Interviewer: The target is a polymerase beta nucleotidyltransferase domain-containing protein from the TACK group, possibly just one domain of it.

Target sequence: MYNKVNRMFNTIMNIRIIKARLSEKVKELAHKYPIVYAVLYGSIVEGRYIPGESDIDLALKLNVDDKGSAVRVVERLISDLNIDNLDIVLINFAPFSLKYDILTRGEVIFCRDHESLFKDRLRIIKMYDDWLFISRHFIEREIDKVRR

Starting minibinder: MSVKEEIFEVKKEIMKVIFKIKKLIKKLKELKAEGSKKAKKEAKKTDKEIDKLLKELDELENLLEELKDEYDKEQ

Folding the sequences together gives this model.
């Protein structure tokens, strides 16, 4: 019983340290790279993180004109961050469900442009309602077609 | 779990159920195009699963609306 409580406490403190160090590194690299905001998501923010087994999931919004430039920036960021088990996703190009998860449940660890983050959050929340309406209509039409 | 967190989880589950329904619709189309006796039996099972998921989707959407109303009252 006591060992289980100590293990839980140590895991919480380790996660806090990981988040703090990653935030510091991202802040430093934001001087060199066009990072608009950075968001942690997945197991590390959902209370399911297992040190040594889980990946650290980081989402970045970059101020870049095209995907090729974005990919090159990410490659350099991965090398400069030099963090094992770090997975980086570009919010610019993330699929809807992942983008929704990141923007509504993620933990923001760096933000240079708060207005951009706020607008992106509002947009994804509004897009969810529209997406749900469209998806229901699509499903109903396709079922009617196939049952004919 | 807070109401806000419950809303998020329900929204995620809705997305999962919709994805499953879309996959089953595609499967049903393929089975009906095949048309064999075995495919027709599997198509009937697939059609029933679609109905089950549609009921689940309705329940989740109702739950989402209830949670949204609860959240608005807390504001």
């Amino acid at each position: 019983m006591y060992n289980k409580v100590n293990r839980m406490f140590n895991t919480i403190m380790n996660i806090r340290i990981i988040k703090a160090r990653l935030s510091e590194k991202v802040k430093e690299l934001a001087h060199k790279y066009p990072i608009v905001y950075a968001v942690l998501y997945g197991s590390i923010v959902e209370g399911r993180y297992i040190p040594g087994e889980s990946d650290i999931d980081l989402a970045l919004k970059l101020n870049v004109d095209d995907k090729g430039s974005a990919v090159r920036v990410v490659e350099r960021l991965i090398s400069d961050l030099n963090i094992d088990n770090l997975d980086i996703v570009l919010i610019n190009f993330a699929p809807f469900s992942l983008k929704y998860d990141i923007l509504t449940r993620g933990e923001v660890i760096f933000c240079r442009d708060h207005e951009s983050l706020f607008k992106d959050r509002l947009r994804i929340i509004k897009m969810y309602d529209d997406w749900l309406f469209i998806s229901r209509h699509f499903i109903e039409r396709e079922i009617d077609k196939v049952r004919r | 779990m807070s109401v806000k967190e419950e809303i998020f989880e329900v929204k995620k589950e809705i997305m999962k159920v919709i994805f499953k329904i879309k996959k089953l619709i595609k499967k049903l189309k393929e089975l009906k195009a095949e048309g064999s006796k075995k495919a027709k039996k599997e198509a009937k099972k697939t059609d029933k699963e679609i109905d089950k998921l549609l009921k689940e989707l309705d329940e989740l959407e109702n739950l989402l609306e209830e949670l949204k109303d609860e959240y608005d009252k807390e504001q």

Designer: All structures and binding outcomes here are computed, not measured.

Interviewer: What do Asp51Asn and Lys68Leu do in the binder's second helix?

Designer: They make it a poorer predicted binder. Asn51 reduces a salt bridge with the target's Arg147 to a hydrogen bond, and Leu68 gives up the bridge to the target's Asp129. Either lost charge pair could be responsible. The starting design remains the running best.

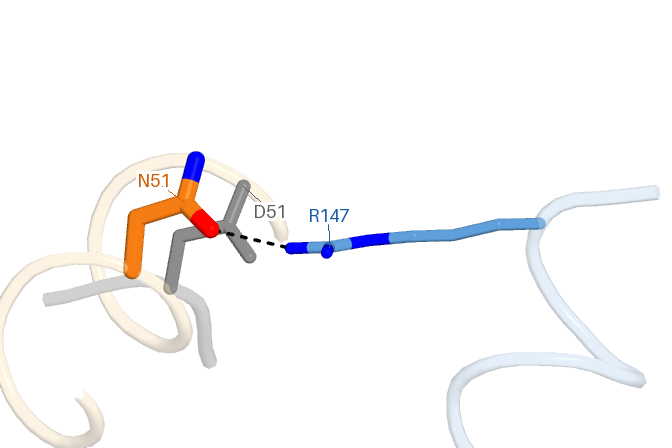
Asp51Asn beside Arg147, with the old side chain gray, the new one orange and target residues blue. Throughout, dashed lines are the polar contacts of just the one model drawn; the text follows the consensus of the predictions, so the two can differ.

Interviewer: And Lys11Asp with Ile18Pro, in the first helix?

Designer: This variant ranks far worse, with no reliable placement on the target. Lys11 originally lies against the target's Tyr100 and Tyr128 and hydrogen-bonds with both, while Ile18 meets its Trp131, Ser135 and Ile139. Aspartate is probably too short to replace lysine, and proline tends to disrupt helices.

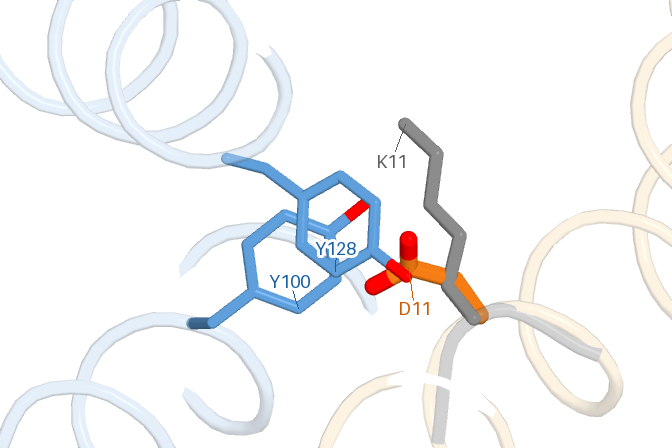
Lys11Asp near the target's Tyr100 and Tyr128, overlaid on the earlier design's pose.

Interviewer: What about Glu9Gln and Leu28Val?

Designer: They are predicted to be harmless, though they aren't kept. Glu9 only grazes the target's Arg105, so Gln9 has little contact to lose. Valine, smaller but still nonpolar, reaches the target's Val146 as leucine does.

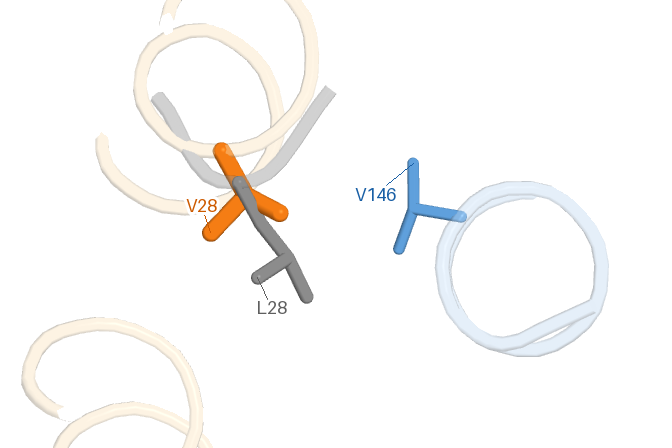
Leu28Val beside the target's Val146.

Interviewer: How does Ile21Phe with Asp51Met fare?

Designer: The modelled interaction gets weaker. Phe21 extends its contact from the target's Ile139 to Ile143, but Met51 merely rests against the target's Arg147, and the binder's Phe8 loses its packing. Both variants that neutralize Asp51 rank worse, suggesting its charge matters, although neither changes it alone.

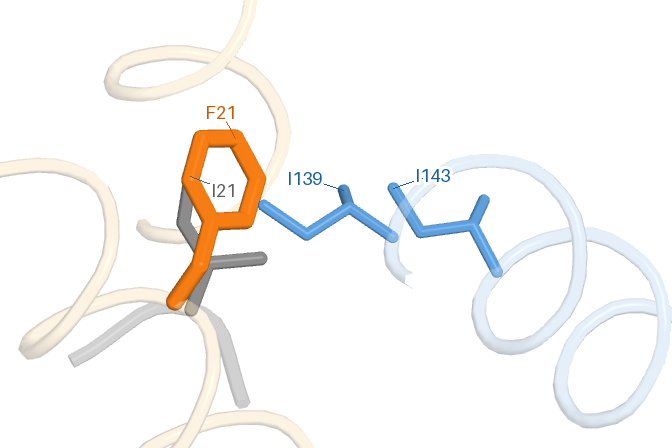
Ile21Phe with the target's Ile139 and Ile143.

Interviewer: Suppose the substitutions are Lys22Ile and Leu54Ile.

Designer: The ranking hardly moves, and the running best stands. Ile22 retains contact with the target's Phe138 and adds Ile139, while position 54 stays against the target's Ile143. Either lysine's carbon chain or isoleucine seems adequate for the nonpolar surface facing position 22.

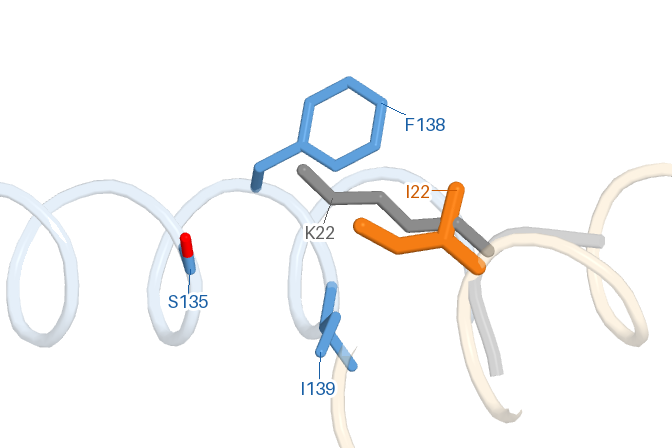
Lys22Ile among the target's Ser135, Phe138 and Ile139.

Interviewer: What happens with Leu28Arg and Ile50Arg?

Designer: The result is a much poorer predicted binder, whose position on the target is uncertain. Leu28 and Ile50 cover the target's Val146 and Ile143, respectively. Arginines would bring bulky positive groups onto that greasy patch, near the target's own Arg147, which plausibly explains the loss.

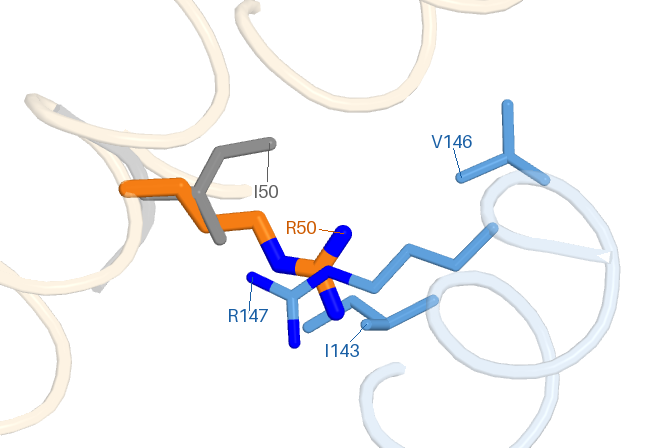
Ile50Arg superimposed on the earlier design's pose, with the target's Ile143, Val146 and Arg147.

Interviewer: And Phe8Tyr with Ile25Phe?

Designer: The modelled interaction is about as strong as before, so neither is retained. Tyr8 stays against the target's Tyr100 and Arg105, trading Asp101 for Thr104. Phe25 touches the same target residues as isoleucine: Ile139, Glu142 and Ile143. There seems to be room for the extra bulk.

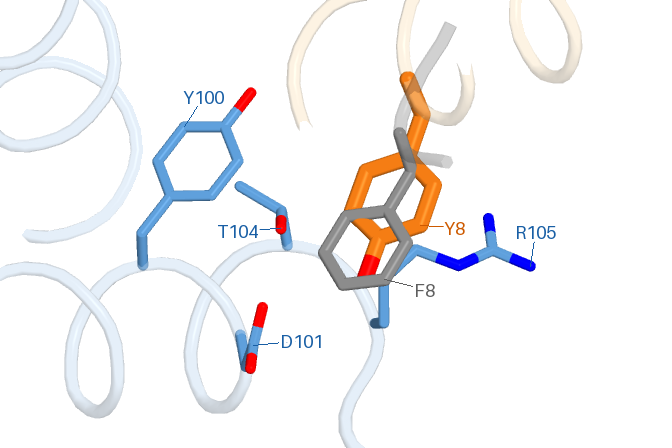
Phe8Tyr with the target's Tyr100, Asp101, Thr104 and Arg105.

Interviewer: How about Lys29Arg and Lys68Asn?

Designer: This variant ranks about level and is set aside. Arg29 preserves the salt bridge to the target's Glu142, though not the contact with Val146. Asn68 loses the bridge to the target's Asp129. That bridge therefore looks dispensable, pointing toward Asp51Asn as the likelier cost in the first variant.

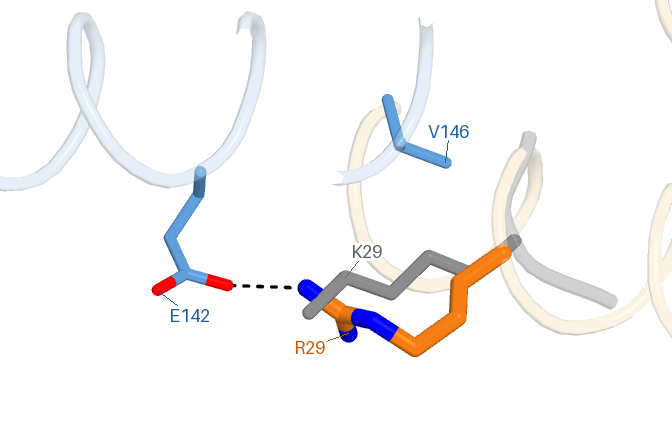
Lys29Arg near the target's Glu142 and Val146.

Interviewer: What comes of Met15Ile and Lys32Glu?

Designer: They are predicted to be neutral, and the starting design stays. Met15 sits among the target's Phe96, Ser97, Tyr128 and Trp131. Isoleucine, also nonpolar, exchanges Phe96 for Tyr100 in that group. Glu32 loses lysine's hydrogen bond to the backbone of the target's Val146, with no evident net penalty.

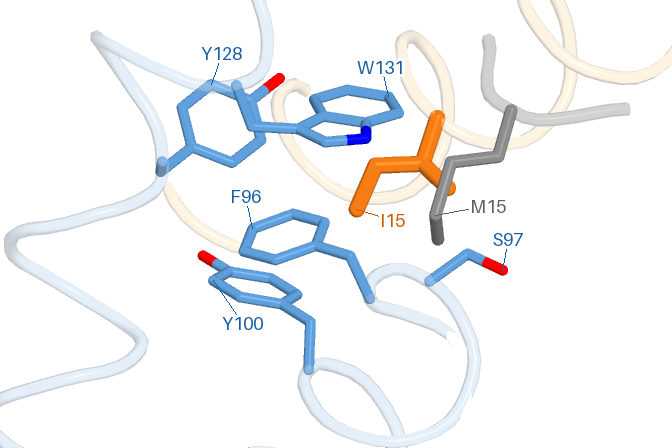
Met15Ile among the target's Phe96, Ser97, Tyr100, Tyr128 and Trp131.

Interviewer: And Phe8Leu with Met15Phe?

Designer: That is a better predicted binder, and it becomes the running best. Phe15 keeps all of methionine's target neighbors and adds Tyr100. Leu8 lies against the target's Tyr100 and Thr104, releasing Asp101 and Arg105. A ring fitting into an aromatic pocket is an appealing explanation, but the two substitutions share the credit.

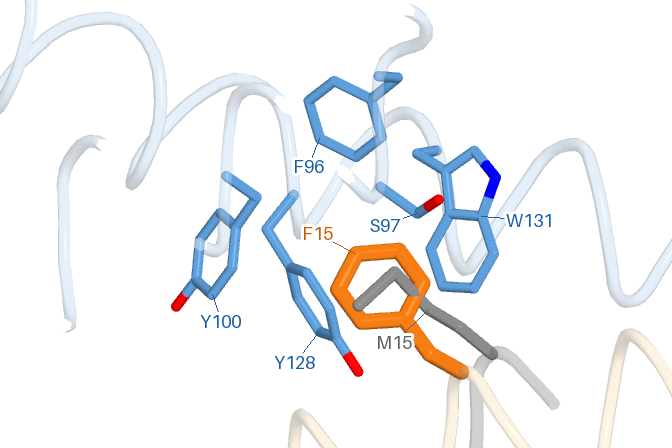
Met15Phe among the target's Phe96, Ser97, Tyr100, Tyr128 and Trp131.

Interviewer: On that design, what do Lys32Ala and Asp47Asn do?

Designer: They are predicted to be harmful and are dropped. Ala32 loses the backbone hydrogen bond to the target's Val146, and Asn47 replaces a salt bridge to the target's Arg147 with hydrogen bonds. Since the variant containing Lys32Glu tolerates losing that backbone bond, I suspect the missing charge at 47.

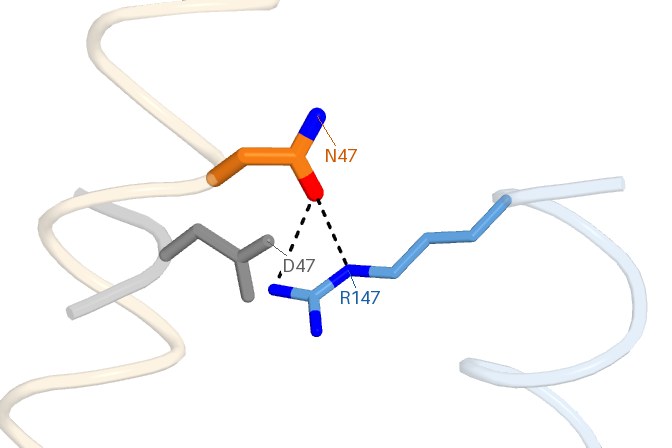
Asp47Asn beside the target's Arg147.

Interviewer: What about Lys11Ser and Ile14Trp?

Designer: They rank far worse, and no dependable pose emerges. Serine probably cannot reproduce Lys11's packing and hydrogen bonds with the target's Tyr100 and Tyr128. Ile14 already touches the target's Trp131, so tryptophan might crowd it. Both replacements of Lys11 accompany large losses, but each has a potentially disruptive partner.

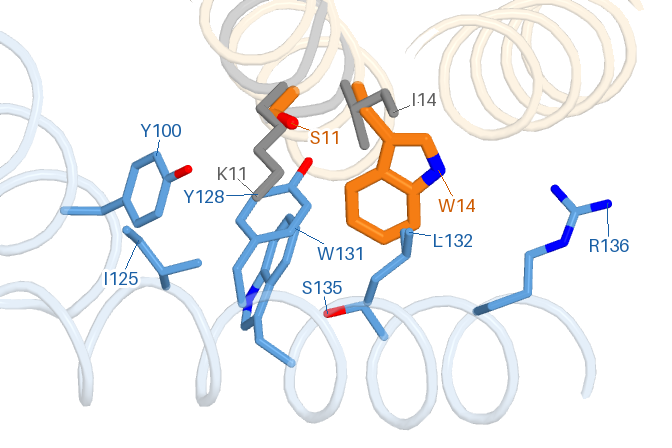
Lys11Ser and Ile14Trp laid over the earlier design's pose, with target residues including Tyr100, Tyr128 and Trp131.

Interviewer: And Glu6Gln with Lys12Arg?

Designer: The modelled interaction gets stronger, making this the running best. Position 6 has no lasting target contact either way. Lys12 pairs with the target's Glu46, whereas Arg12 bridges both Glu46 and Asp101 and leans on the target's Arg105 despite their like charges. Arginine's broad charged end may suit these neighboring acids, though Gln6 could contribute too.

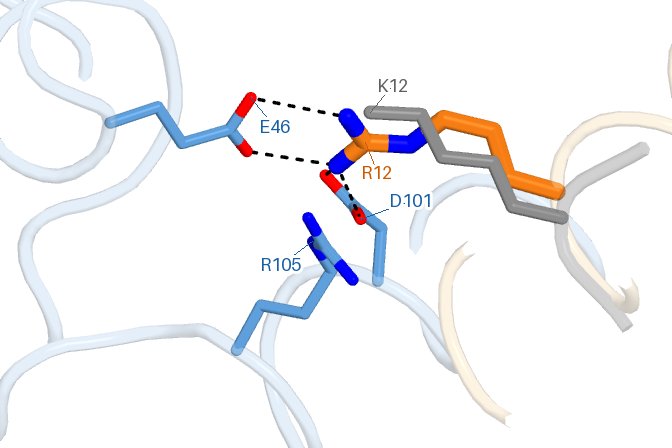
Lys12Arg with the target's Glu46, Asp101 and Arg105.

Interviewer: From there, how do Glu5Gln and Phe19Val perform?

Designer: They give a far poorer predicted binder. Position 5 makes no consistent target contact before or after. Val19 loses phenylalanine's packing against the target's Ser97 and Trp131, and the binder's Arg12 loses its salt bridges. Those losses may contribute, but the contacts don't reveal which substitution triggers them.

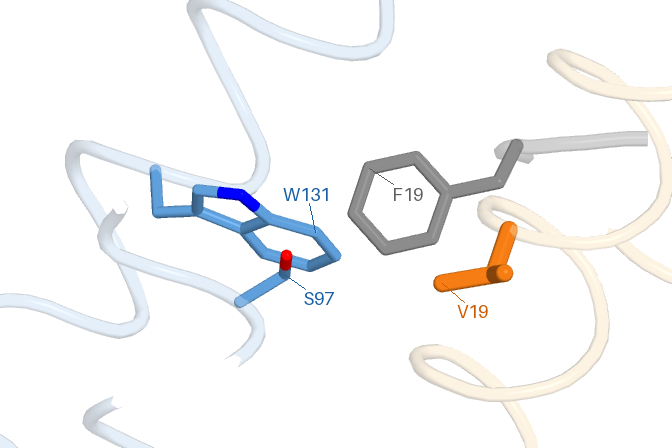
Phe19Val near the target's Ser97 and Trp131.

Interviewer: What about Arg12Tyr and Ile21Leu?

Designer: The modelled interaction gets much weaker. Tyr12 hydrogen-bonds to the target's Asp101 and still touches Arg105, but cannot form salt bridges, and the binder's Leu8 loses its packing too. Leu21 keeps contact with the target's Ile139, so the change at 12 seems the likelier cause.

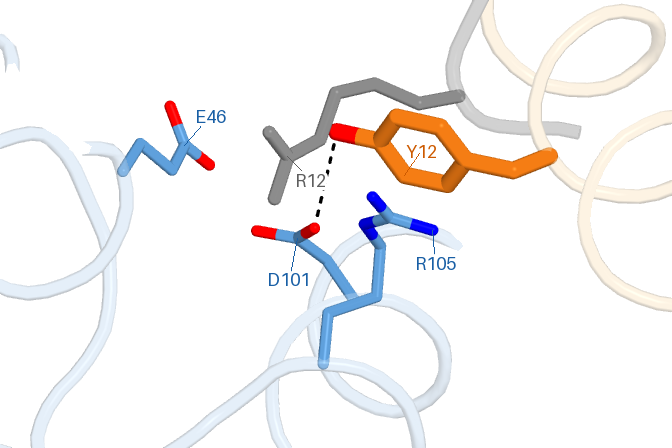
Arg12Tyr with the target's Glu46, Asp101 and Arg105.

Interviewer: And Phe19Val paired with Lys22Met?

Designer: Together they are predicted to be harmless, leaving the running best in place. Val19 loses the target's Ser97 but this time holds onto Trp131. Met22 adds the target's Trp131 and Ser135 to lysine's contacts with Phe138 and Ile139. Methionine may compensate for the missing ring, or Glu5Gln may have driven the earlier drop. Either way, Phe19 is not indispensable.

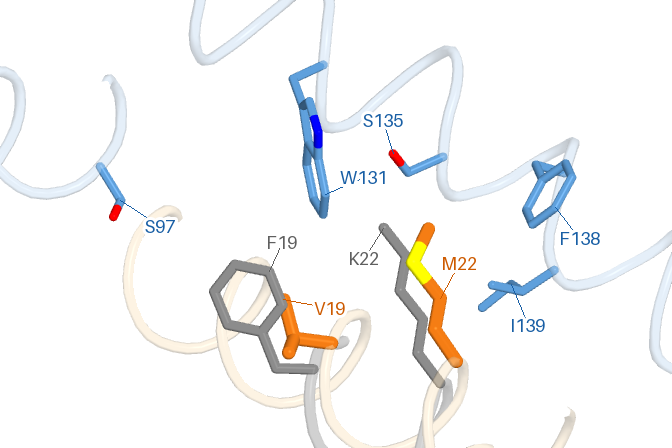
Lys22Met and Phe19Val with the target's Ser97, Trp131, Ser135, Phe138 and Ile139.

Interviewer: Which design is best overall?

Designer: The one carrying Glu6Gln, Phe8Leu, Lys12Arg and Met15Phe. It is a far better predicted binder than the start, with a confidently modelled interface.

Final sequence: MSVKEQILEVKREIFKVIFKIKKLIKKLKELKAEGSKKAKKEAKKTDKEIDKLLKELDELENLLEELKDEYDKEQ

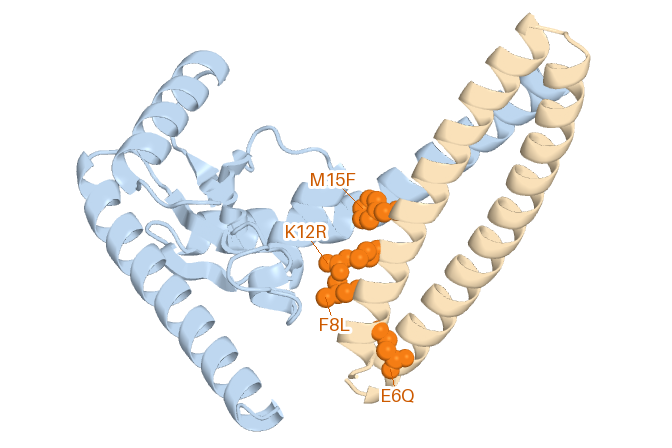
The final complex, with the target pale blue, the binder pale orange and side chains that differ from the start as orange spheres.

Interviewer: What does this target want from a binder?

Designer: The predictions favor a nonpolar strip supported by matched charges, bearing in mind that every substitution is assessed as part of a pair. On the first helix, they favor Phe15 in the target's pocket of Phe96, Tyr100, Tyr128 and Trp131, together with Leu8, and long Lys11 against the target's tyrosines. Nonpolar side chains at binder positions 18, 21, 25, 28, 50 and 54 cover the target's helix from Trp131 to Val146.

The favored charges are Arg12 facing the target's Glu46 and Asp101, and Asp47 and Asp51 facing its Arg147. Binder positions 22, 32 and 68 appear more forgiving. The predictions argue against neutralizing Arg12 or those aspartates, shortening Lys11, putting tryptophan at 14 or proline at 18, and placing arginines on the nonpolar patch at 28 and 50.